# Antibody Fv mutants against a Sel1 repeat protein

The site posed a problem of mixed chemistry: its largely helical surface placed aromatic and aliphatic side chains next to acidic ones. A binder had to cover the greasy parts while leaving the carboxylates with water or a polar partner. The target was a Sel1 domain repeat-containing protein, or possibly one domain of it. All structures and binding effects described here were computed, and none was measured.

Target sequence: MGKYFLREREIAEPDAANAWFAYAEGHGMDIPKAISIWEDAATQEGADSRRAVGQAGIRIDLADTGHPGLRPESRDG

Starting Fv: VH: EVQLVQSGAEVKKPGSSVKVSCKASGTNFFFLYISWVRQAPGQGLEWMGEIDAGDGDTYYAQKFQGRVTITADESTSTAYMELSSLRSEDTAVYYCAKSFRGLPDLFDYWGQGTLVTVSS VL: NFMLTQPHSVSESPGKTVTISCTRSSGSIGSNFVQWYQQRPGSAPTTVIWRNNKRYSGVPDRFSGSIDSSSNSASLTISGLKTEDEADYYCQSFDSSLHVHVFGGGTKLTVL

Residues were numbered sequentially along each chain, without an antibody numbering scheme. Each mutant was made from and compared with the working design, the best one up to that point.

Mutant 1. VH Asn28→Thr changed a CDR-H1 residue that lay against target Glu39 and hydrogen-bonded to it through the backbone. The mutant was expected to bind more strongly than the starting Fv and became the working design. Threonine kept both contacts, so they did not explain the gain; its branched side chain may have steadied the loop.

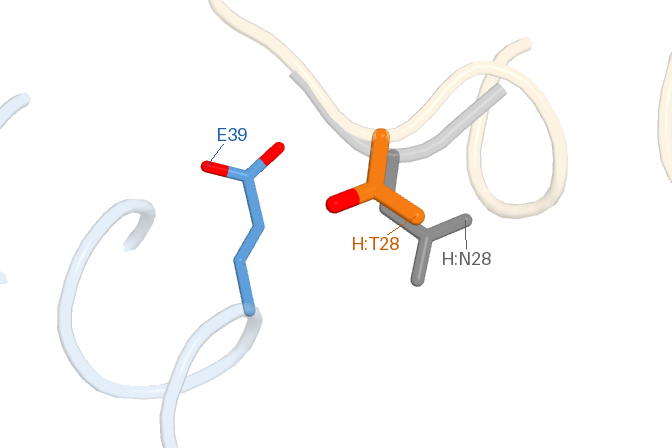
VH Asn28→Thr beside target Glu39, with the old side chain in gray, the new one in orange and the target in blue. These views use one predicted model apiece and draw its polar contacts as dashes; a bond that most other predictions lack is treated as absent in the text.

Mutant 2. VH Thr27→Tyr + VL Trp50→Met replaced a hydrogen-bond partner of target Glu39 and a framework ring resting on target Glu25 and Ile31. Modelled with the target, this seemed a far weaker binder and was dropped. No reliable pose emerged. Crowding by tyrosine or loss of the broad indole face could have been responsible.

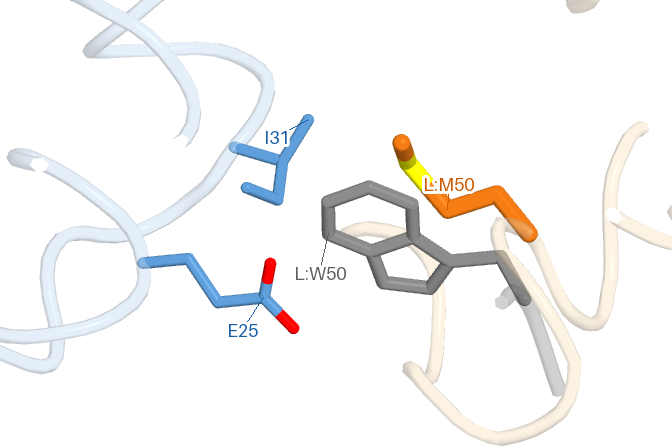
VL Trp50→Met with target Glu25 and Ile31.

Mutant 3. VH Arg101→Thr + VH Gly102→Phe altered CDR-H3, where arginine formed a salt bridge with target Glu13 and glycine grazed target Pro14, Ala17, Asn18 and Phe21. On evaluation, the pair was predicted to bind far more weakly and was not kept. The complex could not be placed with confidence. A phenyl ring may not have fitted so near the target helix, although the effect of losing arginine could not be separated.

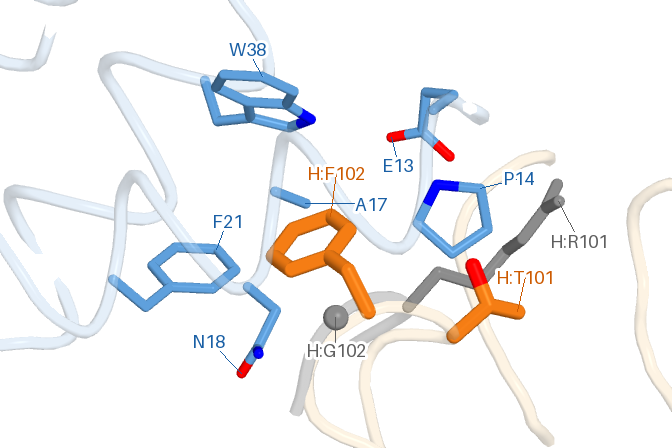
VH Arg101→Thr + VH Gly102→Phe laid onto the earlier pose, near target Glu13, Pro14, Ala17, Asn18 and Phe21.

Mutant 4. VH Phe31→Gly + VH Phe100→Tyr changed two rings, the first touching target Glu13, Glu39 and Ala42, the second target Phe21, Ile35, Trp38 and Glu39. Against this target, the mutant was a much worse predicted binder and was set aside. Its pose was uncertain. Glycine may have left a gap and loosened CDR-H1, or the added hydroxyl may have been hard to accommodate.

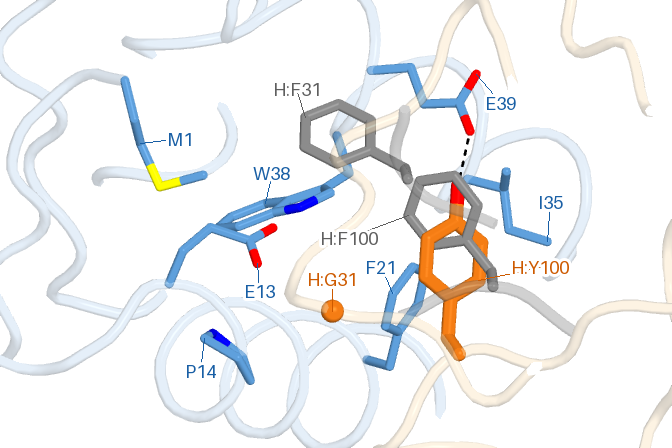
VH Phe31→Gly + VH Phe100→Tyr among target Glu13, Phe21, Ile35, Trp38 and Glu39.

Mutant 5. VH Phe30→Trp enlarged a CDR-H1 ring that leaned on target Met1. With this mutation, modelled binding appeared greatly diminished, so phenylalanine stayed. Tryptophan still reached Met1, leaving the loss unexplained by contacts; its wide, rigid ring perhaps suited the loop poorly.

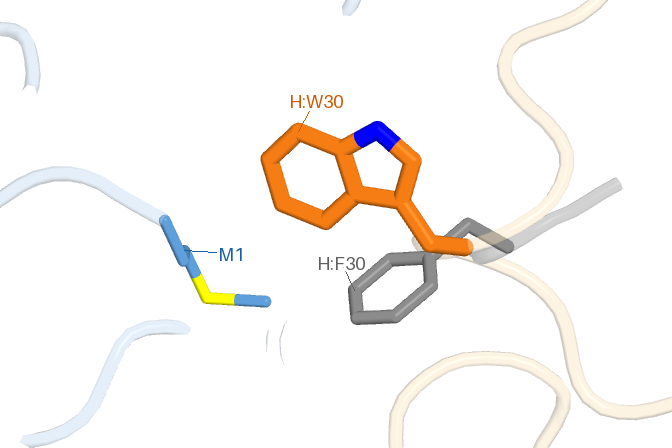
VH Phe30→Trp next to target Met1.

Mutant 6. VL Arg51→Met removed the charge from a CDR-L2 residue that only brushed target Asn18. The mutant was expected to show far weaker binding and was discarded. It gave no dependable pose. So light a contact hardly explained this, but arginine may have supported nearby loops or complemented the acidic target.

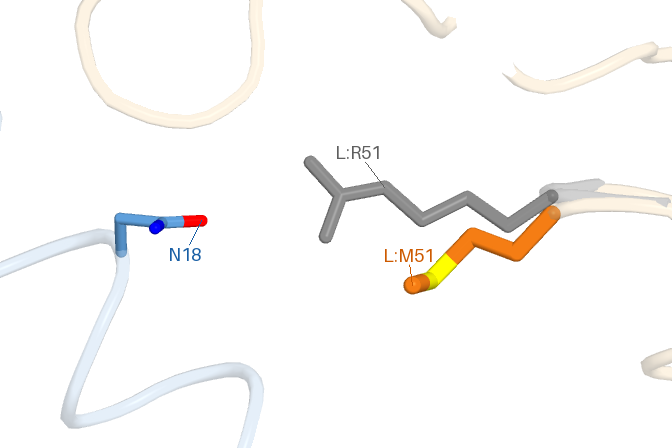
VL Arg51→Met superimposed on the earlier pose, beside target Asn18.

Mutant 7. VL Tyr56→Leu replaced a CDR-L2 ring lying against target Ile31. In the modelled complex this was seemingly a much weaker binder, and tyrosine was retained. The new contacts were uncertain. Leucine, though hydrophobic, probably could not reproduce the reach and flat face of the ring.

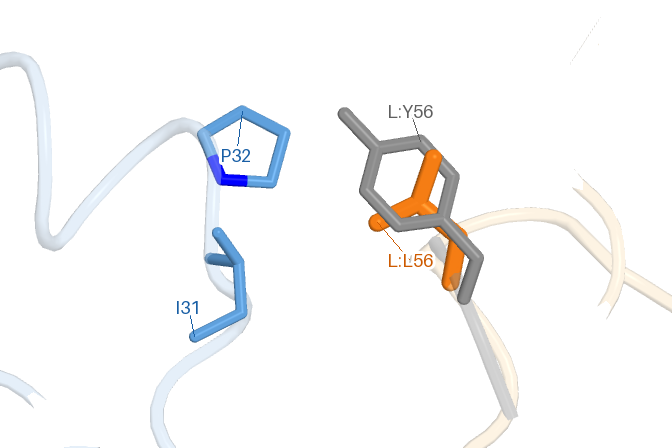
VL Tyr56→Leu with target Ile31 and Pro32.

Mutant 8. VH Leu103→Asn changed the CDR-H3 residue nestled against target Phe21 and Ile35. When evaluated, this Fv was computed to bind far more weakly and went no further. No trustworthy pose was found. A polar amide was probably a poor match for side chains offering it no hydrogen bonds.

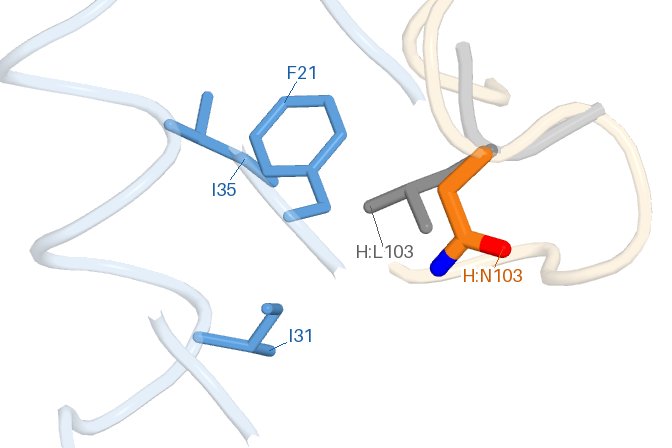
VH Leu103→Asn laid onto the earlier pose, with target Phe21, Ile31 and Ile35.

Mutant 9. VH Phe31→Val shortened the side chain spanning target Glu13, Glu39 and Ala42. Toward the target, it was predicted to be a far worse binder, and phenylalanine remained. Although its placement was unresolved, this single mutation suggested that a small hydrophobic group could not cover the same surface as the ring.

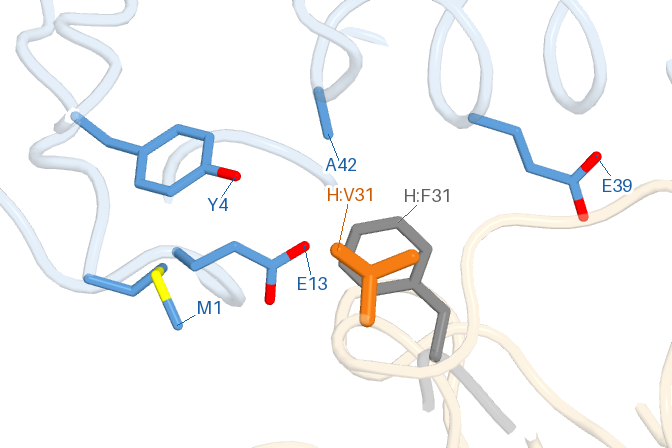
VH Phe31→Val amid target Met1, Tyr4, Glu13, Glu39 and Ala42.

Mutant 10. VH Gly102→Tyr + VH Leu103→Gln replaced the glycine skimming target Pro14, Ala17, Asn18 and Phe21 and the leucine on target Phe21 and Ile35. With both present, predicted binding fell sharply, and neither was kept. The model settled on no clear pose. Bulk beside the helix and polarity on the hydrophobic patch were both plausible causes.

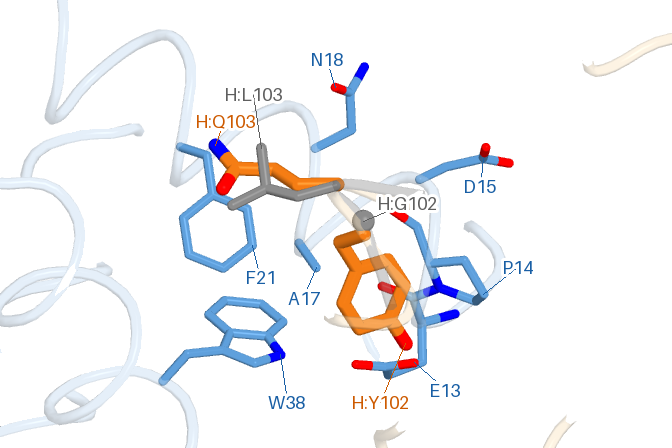
VH Gly102→Tyr + VH Leu103→Gln overlaid on the earlier pose, near target Pro14, Ala17, Asn18 and Phe21.

Mutant 11. VH Arg101→Lys exchanged the salt-bridge partner of target Glu13 for another cation. Much weaker binding was expected of this mutant, so arginine stayed. Lysine's contacts could not be assigned. Charge alone was apparently insufficient, and the length or flat guanidinium group of arginine may have mattered.

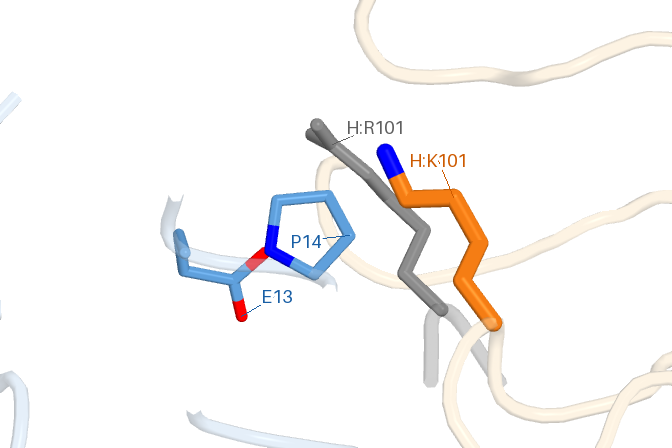
VH Arg101→Lys beside target Glu13 and Pro14.

Mutant 12. VH Phe30→Tyr + VH Leu103→Ile made conservative changes to the ring on target Met1 and the leucine on target Phe21 and Ile35. Modelled in complex, the mutant seemed a far weaker binder and was dropped. It lacked a reliable pose. Either the new hydroxyl or the shifted branch point could have disturbed the fit.

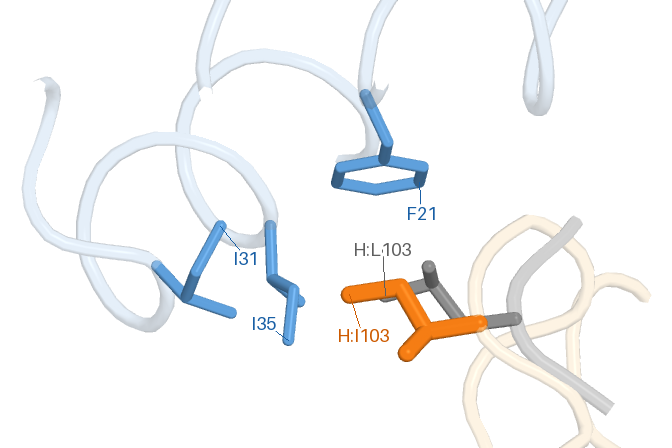
VH Leu103→Ile with target Phe21, Ile31 and Ile35.

Mutant 13. VH Phe30→Arg + VL Asn53→Asp changed the ring on target Met1 and a CDR-L2 residue with no lasting target contact. On evaluation, this Fv was predicted to bind more strongly, and both mutations entered the working design. VH Arg30 still touched Met1, while VL Asp53 made no consistent contact. Arginine may have suited the acidic surroundings, but the contacts did not explain the gain and neither mutation could be credited alone.

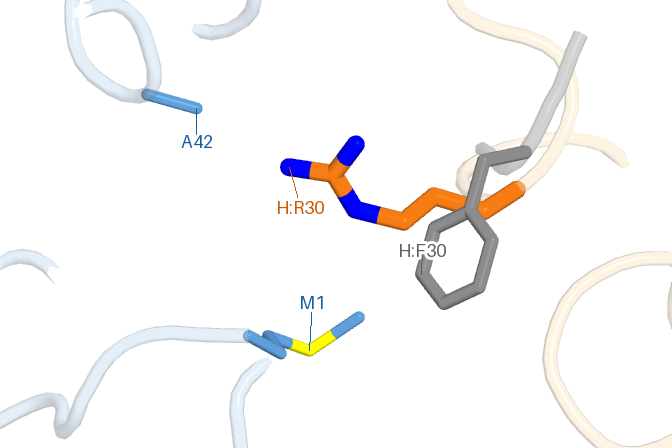
VH Phe30→Arg near target Met1 and Ala42.

Mutant 14. VL Ser57→Met replaced a residue that hydrogen-bonded to target Asp30 and sat against target Pro32. For this target, the mutant was a much worse computed binder and was not carried forward. Methionine touched both residues without the hydrogen bond, and VH Leu103 traded target Ile35 for Ile31. A bulky nonpolar group was probably a poor neighbour for the carboxylate.

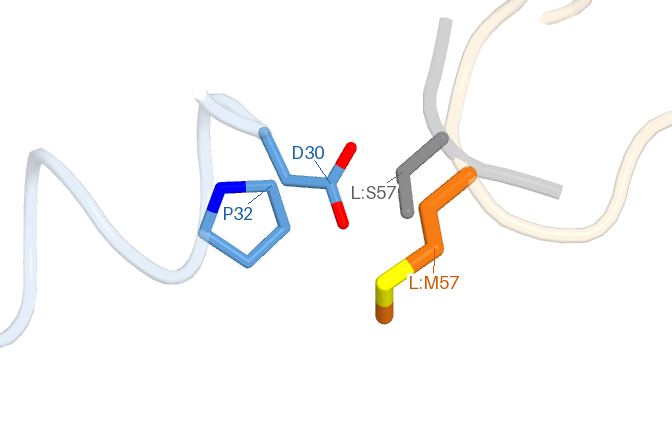
VL Ser57→Met with target Asp30 and Pro32.

Mutant 15. VH Phe100→His put a smaller, more polar ring where phenylalanine met target Phe21, Ile35, Trp38 and Glu39. With histidine present, predicted binding appeared enhanced, and this became the working design. Of those contacts, histidine kept only Phe21. VH Leu103 and VL Tyr56 gained contact with target Ile31, while VH Arg101 lost its salt bridge to target Glu13. The interface may have settled more favorably around Ile31, though the contacts gave no clear explanation.

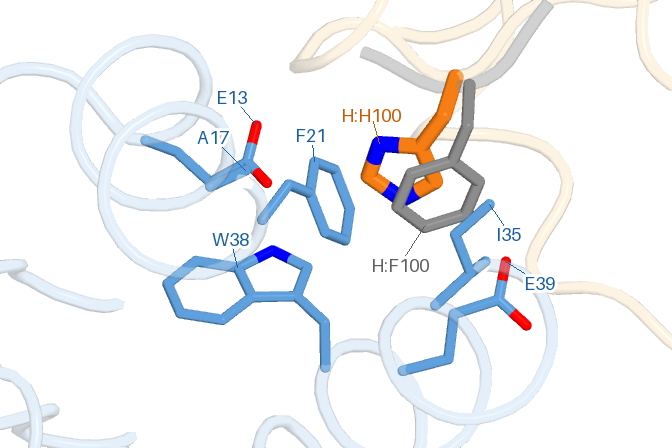
VH Phe100→His among target Phe21, Ile35, Trp38 and Glu39.

Mutant 16. VH Leu103→Ile, now made alone, altered a residue resting on target Phe21 and Ile31. The mutant was expected to bind far more weakly, and leucine was retained. Isoleucine touched target Phe21 and Ile35, and the salt bridge from VH Arg101 to target Glu13 returned. Branching next to the backbone probably spoiled the fit in a way the restored ion pair could not offset.

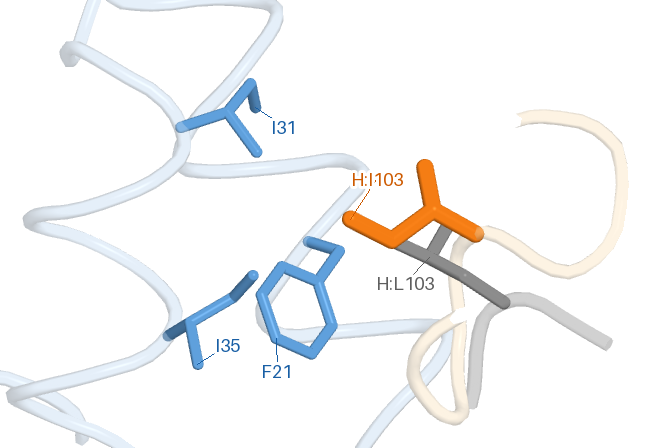
VH Leu103→Ile beside target Phe21, Ile31 and Ile35.

Mutant 17. VH Gly102→Val added a side chain where the loop passed lightly over target Pro14, Ala17, Asn18 and Phe21. As modelled with the target, it seemed a much weaker binder and was discarded. No convincing pose resulted. Consistent with the two aromatic replacements, the position seemed to lack room or to need glycine's backbone freedom.

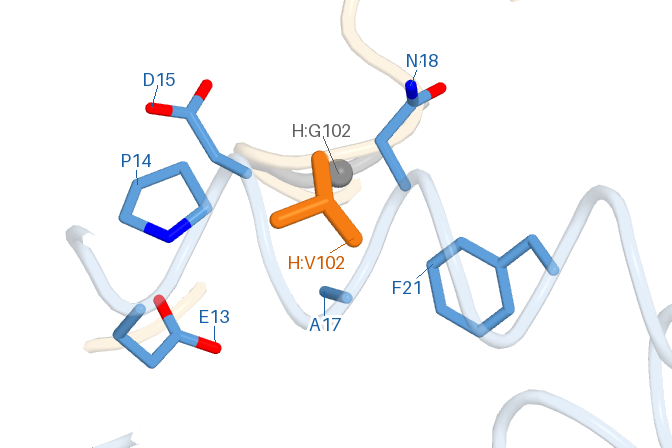
VH Gly102→Val laid onto the earlier pose, near target Pro14, Ala17, Asn18 and Phe21.

The best design overall was mutant 15, carrying VH Asn28→Thr + VH Phe30→Arg + VH Phe100→His + VL Asn53→Asp. It was predicted to bind far better than the starting Fv, with a confidently modelled interface.

Final Fv: VH: EVQLVQSGAEVKKPGSSVKVSCKASGTTFRFLYISWVRQAPGQGLEWMGEIDAGDGDTYYAQKFQGRVTITADESTSTAYMELSSLRSEDTAVYYCAKSHRGLPDLFDYWGQGTLVTVSS VL: NFMLTQPHSVSESPGKTVTISCTRSSGSIGSNFVQWYQQRPGSAPTTVIWRNDKRYSGVPDRFSGSIDSSSNSASLTISGLKTEDEADYYCQSFDSSLHVHVFGGGTKLTVL

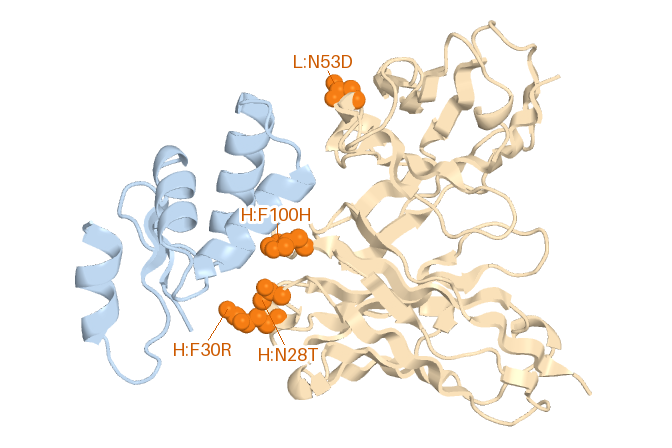
The final complex, with the target in pale blue, the Fv in pale orange and the side chains that differ from the start as orange spheres.

The predictions favored closely fitted cover of the target's nonpolar surface. That meant leucine at VH 103 on target Phe21 and Ile31, histidine over phenylalanine at VH 100 beside Phe21, and an aromatic ring at VH 31 across target Glu13, Trp38, Glu39 and Ala42. The rings of VL Tyr56 and VL Trp50 also covered Ile31, although the tryptophan was never changed alone.

Around this patch, the favored design gave the target's acids polar partners: VH Thr27 and the backbone of VH Thr28 for Glu39, VL Lys54 (never varied) for Glu25, and VL Ser57 for Asp30. Arginine was preferred at VL 51 and at VH 101, where it ended up against target Pro14 without a salt bridge. VH Arg30 and VL Asp53 were supported only as a pair. The predictions argued against adding a side chain at VH Gly102, shrinking VH Phe31, placing polar or β-branched residues at VH 103, and using tryptophan at VH 30 or methionine at VL 57.